The target is a putative pre-16S rRNA nuclease from the Patescibacteria group, possibly a single domain of it.

Target sequence: MNYLGIDYGEAKIGVALATGPLAEPLTTINTNNAIKILEQLIQKHQIDKIIIGLPDGPVKFQVEEFIQKLRTMNYELITIDETLSSHDAREKLLHTTQSKRRLIEHQVAAALILQNYLDSEVLK

Starting nanobody (VHH), numbered sequentially along the chain: QVQLQESGGGLVQPGGSLRLSCAASGTTSKLYAMGWYRQAPGKERELVASIFKSGVTLYAESVEGRFTISRDNVKNTLYLQMNSLKPEDTAMYYCRDFRHGSWGQGTQVTVSS

The predicted pose of the binder on its target:
């Protein structure tokens, strides 16, 4: 089973990949062209599930609209409440204030979201 | 709970090298991804390099090719090898465990002639 993890931002989206038990950062893409690029990544990596974090605040509505578009593509989408990782949620807010320096941080965040999901499934 | 302690900072001339260490202790079995941040006076803290349990690494553009992050999973120690140091690398360097959000107290690196 192959997974993508997604860290949604207004300008950039972090993407992580798991084909086994360990998530890895994959890439950072521009939000304005994300659907097209994600379709290519999903096909390339034969993705079965997409894991996406739901942030708090005003960007939440943009994430929900983005999720709705992905659902029309008939992929299994799992949303993760980022308040379950309170340190990660606080750190994400800090990262959004430094957009020029956040390319690698978006990929890190995506990998953390995906890894936390995978670990929670093992414990079930 | 994970505690982090950095070491290896110091004063070095431009073009020199330093190796930072970060010893992790406590509940280290769930360590997954770790990184080095730095904060120069008057600037925001920035991520410099990260390493994942798989061995995958990411670097900030400003240090790529000069810095190398590595980890020893037996000793639970994170390293940052810093080569070709420049005055703009002067900062307090912090180790971070991304899963638990833990920070070390930092180690000062000063690059000055």
């Amino acid at each position: 089973m192959n997974y993508l993890g997604i860290d949604y931002g207004e300008a950039k989206i972090g993407v992580a990949l798991a084909t086994g038990p360990l998530a890895e950062p994959l890439t950072t893409i521009n939000t304005n062209n994300a659907i097209k690029i994600l379709e290519q990544l999903i096909q390339k990596h034969q993705i079965d599930k997409i894991i996406i974090g739901l942030p708090d605040g005003p960007v939440k509505f943009q994430v929900e609209e983005f999720i709705q578009k992905l659902r029309t593509m008939n992929y299994e989408l799992i949303t993760i409440d980022e308040t379950l990782s309170s340190h990660d949620a606080r750190e994400k807010l800090l990262h959004t204030t430094q957009s020029k320096r956040r390319l690698i941080e978006h990929q890190v965040a995506a990998a953390l979201i995906l890894q936390n999901y995978l670990d929670s499934e093992v414990l079930k | 709970q994970v505690q982090l302690q950095e070491s290896g900072g110091g004063l070095v001339q431009p073009g020199g090298s330093l190796r930072l260490s970060c010893a992790a202790s406590g509940t280290t079995s769930k360590l997954y991804a770790m990184g080095w941040y730095r904060q120069a006076p008057g600037k925001e803290r920035e991520l410099v390099a990260s390493i994942f349990k798989s061995g995958v690494t990411l670097y900030a553009e400003s240090v790529e090719g000069r810095f190398t992050i590595s980890r020893d999973n037996v000793k639970n120690t994170l390293y940052l090898q810093m080569n070709s140091l420049k005055p703009e690398d002067t900062a307090m360097y912090y180790c971070r465990d991304f899963r638990h959000g833990s920070w070390g107290q930092g180690t000062q690196v000063t690059v000055s002639s």

All structures here are computed, and the effect of each substitution is inferred from the predicted interface rather than measured.

The first candidate makes two substitutions in the binder's CDR2, F52M/L58Y, and is predicted to impair binding severely. In the starting design, which is the initial reference, F52 rests on the target's P25, V108 and A111, while L58 lies against its P25, I104 and Q107. Together they cover a largely nonpolar patch formed by a strand and a helix. The variant cannot be placed on the target with confidence. A flexible methionine may be a poor replacement for a flat ring, or tyrosine may be too large for the leucine's space, but the two effects cannot be separated.

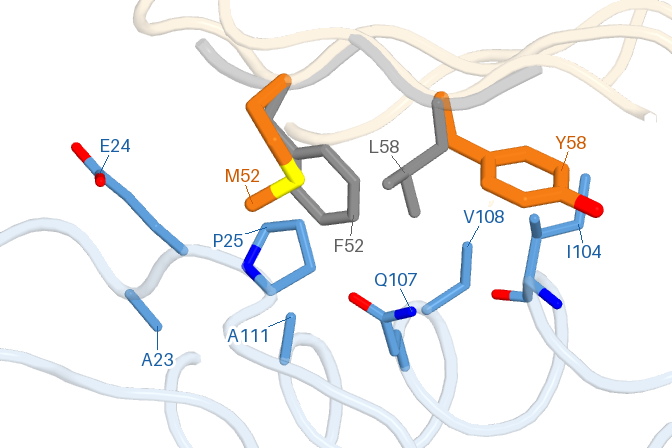
F52M/L58Y laid onto the earlier pose near target P25, I104, Q107, V108 and A111, with old side chains gray, new ones orange and target residues blue. Throughout, dashed lines are the polar contacts of just the one model drawn; some don't hold up in repeat predictions, and the text doesn't count them.

F52W/R99T, in CDR2 and CDR3, leaves computed binding about level. Tryptophan keeps the phenylalanine's contacts with target P25, V108 and A111 and extends to L112, which the binder's Y32 stops touching. Threonine gives up the salt bridge from R99 to target D119 and finds no lasting partner. A larger aromatic ring evidently can fit at position 52, though it is unclear whether both substitutions are neutral or one offsets the other.

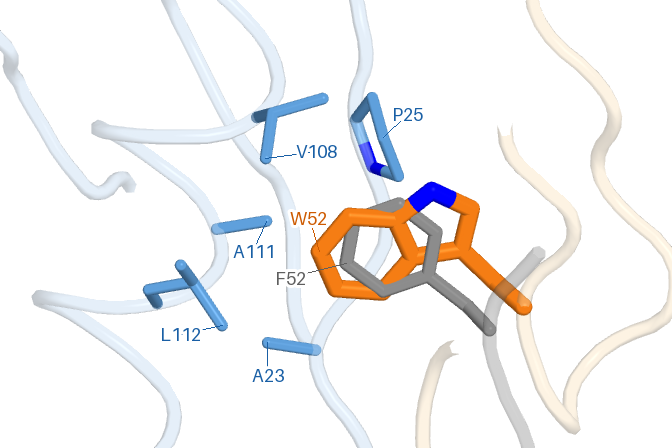
F52W beside target P25, V108, A111 and L112.

Y32F/K53L, in CDR1 and CDR2, is expected to hurt binding. The binder's Y32 lies on target L112 and Q115 and forms a hydrogen bond to the backbone of A23. Phenylalanine preserves the packing but, lacking a hydroxyl, loses that bond. Leucine at 53 touches target L22, as the lysine did. The binder also shifts: its R96 and F98 reach target K92 and L93 respectively, while its L47 leaves E105. The missing hydrogen bond is a plausible cause of the decline, although Y32F is not tested alone.

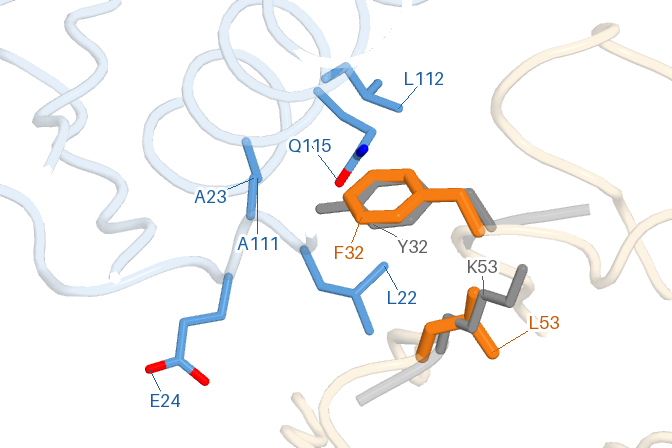
Y32F/K53L with target L22, A23, L112 and Q115.

With Y32S alone, the predicted effect is strongly negative, and no reliable binding pose emerges. Serine has a hydroxyl, but on a side chain probably too short to reach the target's A23 backbone, and it has no ring to lay against L112 and Q115. The tyrosine's value seems to lie in its size and reach as well as its polar group.

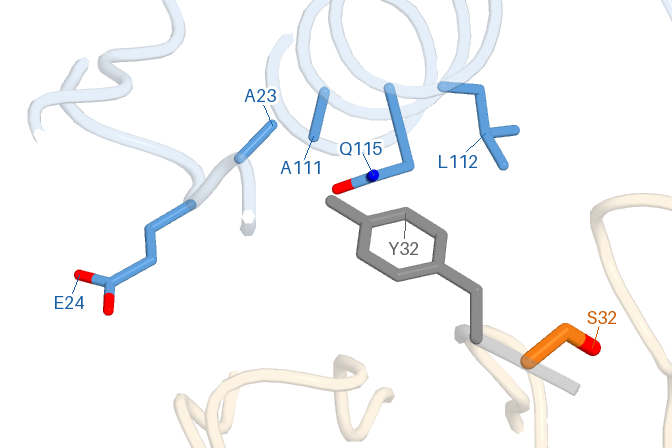
Y32S overlaid on the earlier pose, near target A23, L112 and Q115.

The CDR2 substitution V56A is predicted to improve binding. Valine sits against E24 and P25 on the target's strand, and in this model alanine touches only P25. Elsewhere, the binder's R99 gains a hydrogen bond to target N116. Removing a branched side chain may let the binder settle more comfortably against the strand, with a benefit at the far side of the interface, though the local contacts alone do not explain the gain. V56A is carried forward, and this candidate becomes the reference.

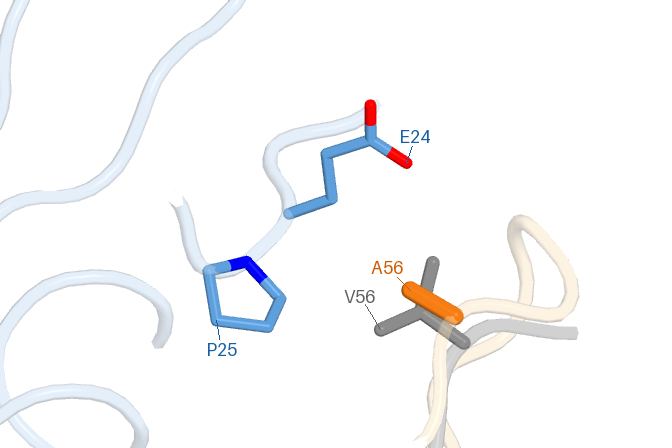
V56A next to target E24 and P25.

Computed binding drops sharply with Y32K in CDR1, for which the model settles on no dependable pose. Lysine is long and can donate hydrogen bonds, so in principle it could reach toward the target's A23 backbone. However, it offers no flat face to L112 and Q115, and it would bring a charge next to a leucine. Length and a donor group appear insufficient here.

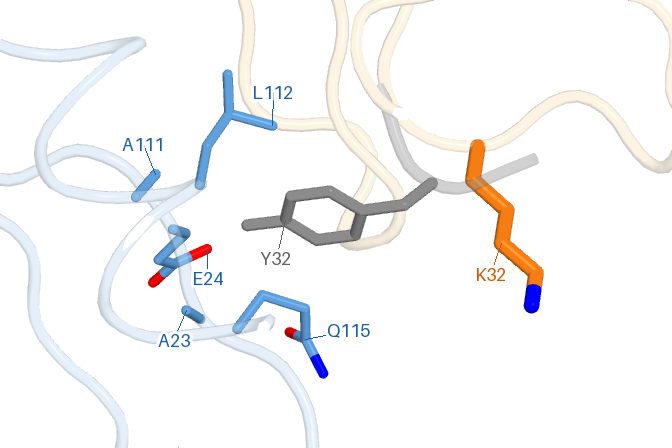
Y32K superimposed on the earlier pose, with target A23, L112 and Q115.

Y32G is likewise expected to hurt binding badly, and the binder's placement becomes uncertain. Glycine removes the side chain that links the target's loop at A23 to its helix at L112 and Q115, and it may also loosen CDR1. Taken with the serine and lysine results, this suggests that the interface depends on an aromatic ring at position 32.

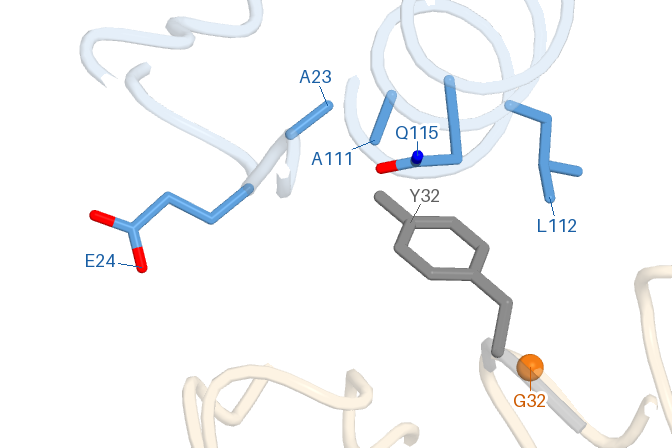
Y32G placed in the earlier pose, facing target A23, L112 and Q115.

The next candidate, L58P/F98Y, has a large negative predicted effect. In the reference, L58 of CDR2 covers target P25, I104 and Q107, and F98 of CDR3 sits on V108 and L112. The variant yields no trustworthy complex to compare. Proline removes a backbone NH and could distort the binder around position 58, while tyrosine brings a hydroxyl toward a hydrophobic surface that may offer it no partner. Either could be responsible.

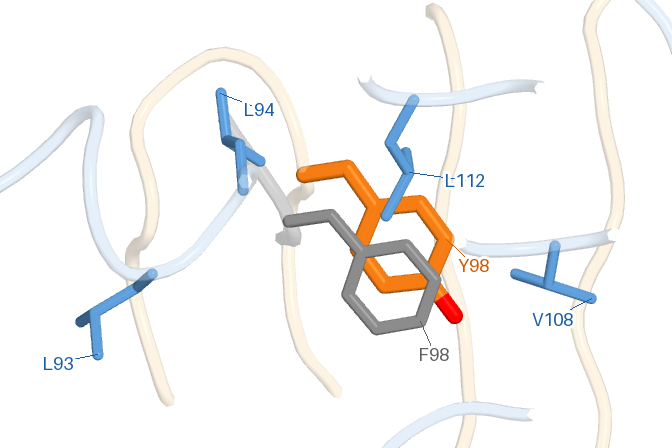
F98Y among target L93, L94, V108 and L112.

Y32W is predicted to impair binding, though less than the nonaromatic replacements at this CDR1 position. Locally it looks attractive: tryptophan retains the hydrogen bond to the target's A23 backbone and the packing on L112 and Q115, then adds contact with A23 and A111 and a hydrogen bond to Q115. Meanwhile, the binder's R99 loses its bond to target N116. The larger ring may disturb the fit along that helix. A side chain can gain contacts while the interface as a whole fares worse.

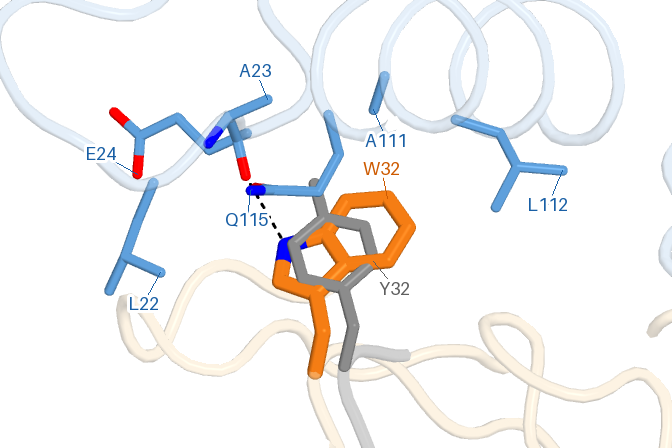
Y32W with target A23, A111, L112 and Q115.

For R96W in CDR3, computed binding goes down steeply. In the current reference, R96 forms a hydrogen bond to the backbone of target K92 and lies along L93 and L94. With tryptophan, the complex can no longer be modelled confidently. Arginine's slender chain can follow a nonpolar surface while its tip donates to a backbone carbonyl, a combination that a rigid, bulky ring probably cannot reproduce here.

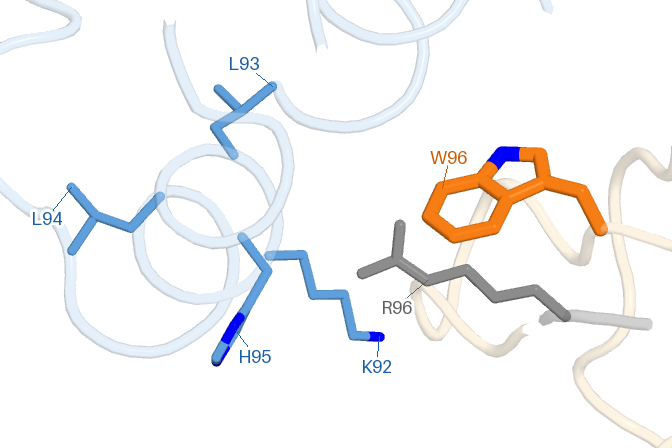
R96W near target K92, L93, L94 and H95.

K30P/K53L, in CDR1 and CDR2, is expected to help binding. Position 30 has no persistent contact with the target as either lysine or proline, and position 53 touches target L22 both before and after, so the contacts do not account for the improvement. Leucine is a natural hydrophobic partner for L22, and proline could stiffen CDR1, but neither can be credited alone. K53L also appeared in the unfavorable Y32F/K53L pair, which adds to the suspicion that Y32F was the problem there. Both substitutions join V56A in the new reference.

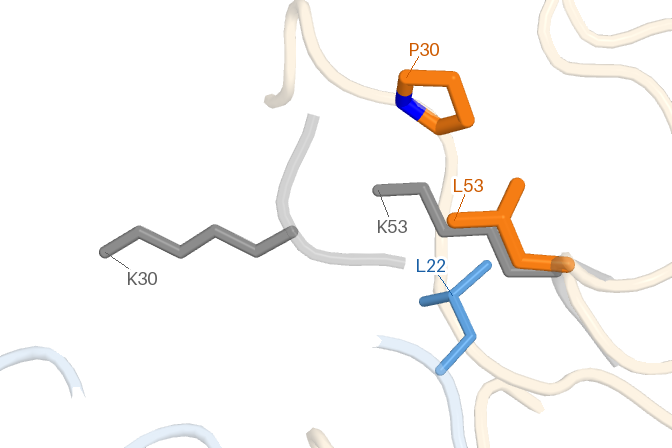
K30P/K53L, shown with target L22.

S50Y in CDR2 is predicted to impair binding greatly. The serine only grazes target V108, which might suggest a gap worth filling, yet the tyrosine variant has no well-defined pose. The likely explanation is crowding, since the binder's F52 and F98 already rest on V108 and may leave too little space for another ring.

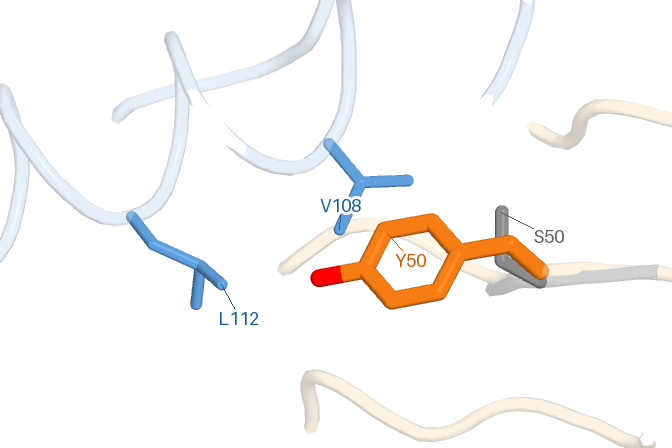
S50Y set into the earlier pose, beside target V108 and L112.

The predicted effect of F52L, also in CDR2, is strongly negative. Phenylalanine spans target P25, V108 and A111, and with leucine the model finds no convincing arrangement of the two proteins. Because this substitution is made alone, it indicates that hydrophobicity is not enough at position 52. A broad aromatic face seems to be needed, consistent with the tolerated tryptophan pair and the unfavorable methionine pair.

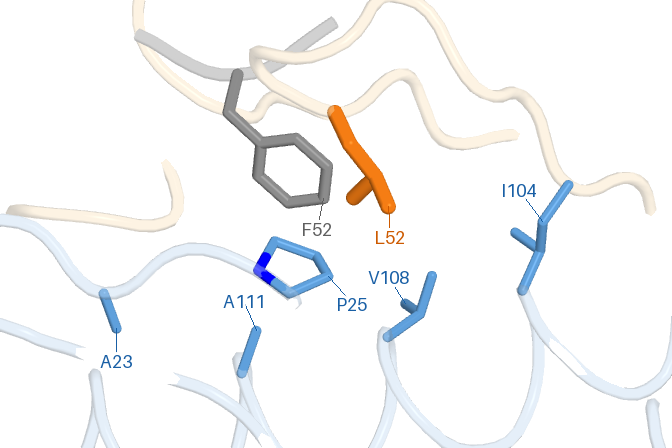
F52L with target P25, V108 and A111.

R96W, now made on the reference carrying K30P/K53L/V56A, is again expected to hurt binding, though less severely than before. Here the CDR3 arginine touches target K92 and bonds to its backbone. Tryptophan loses both interactions and leans on L93 instead, and the binder changes position. The size of the penalty differs between the two backgrounds but its direction holds, supporting the inference that nonpolar contact does not make up for the backbone hydrogen bond.

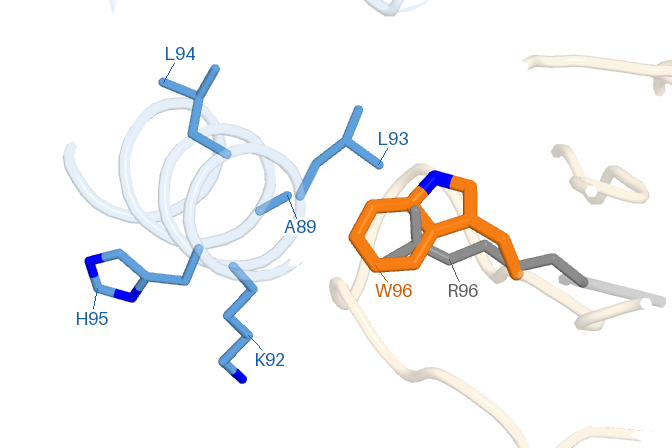
R96W alongside target K92, L93 and L94.

S29K/S54T makes no appreciable difference to predicted binding. Position 29 in CDR1 stays out of regular contact with the target. In CDR2, threonine maintains the serine's hydrogen bond to target E24 and adds packing against L22 and E24. The retained hydroxyl may be what matters at position 54, as the extra contact brings no net gain in this pair. The reference stays as it is.

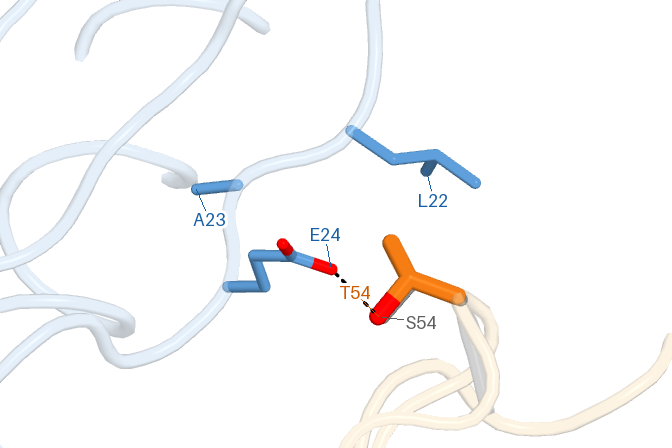
S54T beside target L22 and E24.

With A33Y/R96M, computed binding falls a long way. In CDR1, A33 just brushes target L112, whereas the tyrosine presses on V108. In CDR3, methionine still touches target K92 but cannot make the arginine's hydrogen bond to its backbone. The binder moves, and its framework Y37 picks up a bond to that backbone, but its L47 leaves target I104 and E105 and its A56 leaves P25. The new ring may wedge the surfaces apart, the lost arginine may release CDR3, or both may contribute.

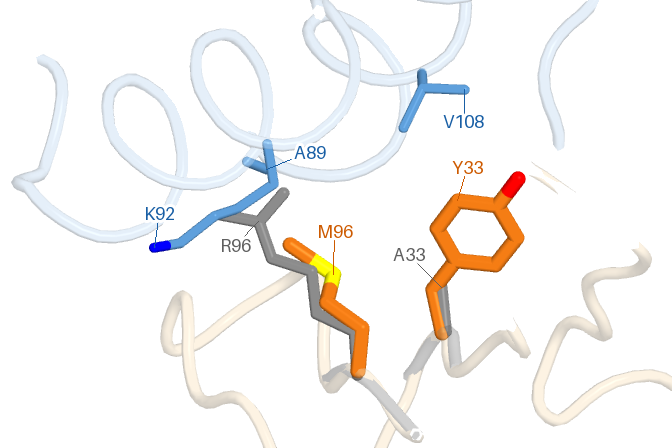
A33Y/R96M near target A89, K92 and V108, with the old binder laid onto the new pose.

F52L/R96S, in CDR2 and CDR3, is predicted to impair binding heavily and gives no credible pose. It removes both the ring that covers target P25, V108 and A111 and the arginine that reaches the K92 backbone. Serine is probably too short to replace that arginine, but F52L alone already carries a large predicted penalty, so this candidate says little about R96S.

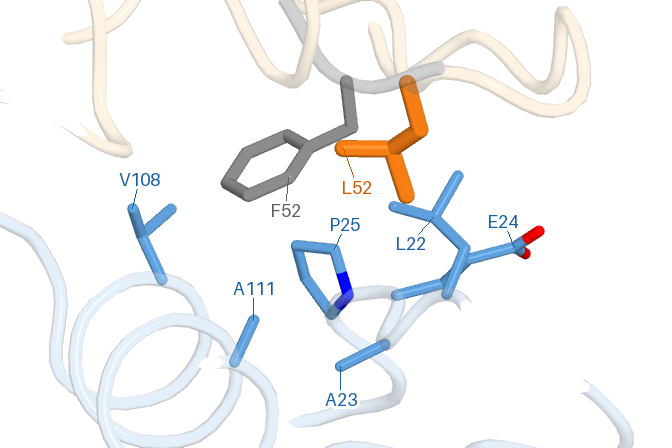
F52L with target A23, P25, V108 and A111.

The best design overall is K30P/K53L/V56A, which has a confidently modelled interface and is predicted to bind far better than the starting nanobody.

Final sequence: QVQLQESGGGLVQPGGSLRLSCAASGTTSPLYAMGWYRQAPGKERELVASIFLSGATLYAESVEGRFTISRDNVKNTLYLQMNSLKPEDTAMYYCRDFRHGSWGQGTQVTVSS

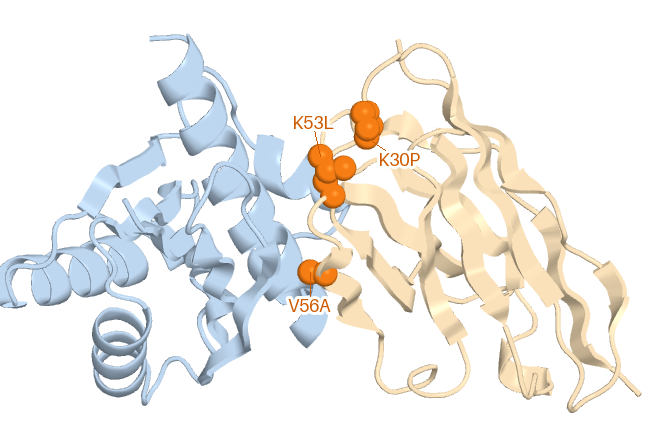
The final complex, with the target pale blue, the binder pale orange and the side chains that differ from the start as orange spheres.

For this target, the predictions favor a binder that covers the nonpolar surface around P25, V108, A111 and L112 and secures its edges with hydrogen bonds. The clearest requirements are at binder positions 32, 52 and 96. Position 32 does best as tyrosine, packing on target L112 and Q115 while bonding to the A23 backbone. Position 52 appears to need an aromatic ring, with phenylalanine the best-supported choice. Position 96 favors arginine, which reaches the backbone of target K92.

Around these, the favored design has a small alanine at 56 against target E24 and P25, a hydroxyl at 54 for E24, and proline at 30 together with leucine at 53. The binder's L58 and F98 supply hydrophobic packing and are worth keeping, although neither is varied alone. Its R99 engages target N116 and D119, but is not shown to be essential. The binder's framework also contributes, through untested contacts of Y37 with the target's L94 backbone, L47 with I104 and E105, and W103 with H95.

The predictions argue against nonaromatic residues at binder positions 32 and 52, tryptophan at 32 or 96, and a bulky ring at 50. They also disfavor F52M/L58Y, L58P/F98Y and A33Y/R96M as pairs. Throughout, they favor side chains that fit the available space and preserve the bonds to the target's backbone over those that merely add contact.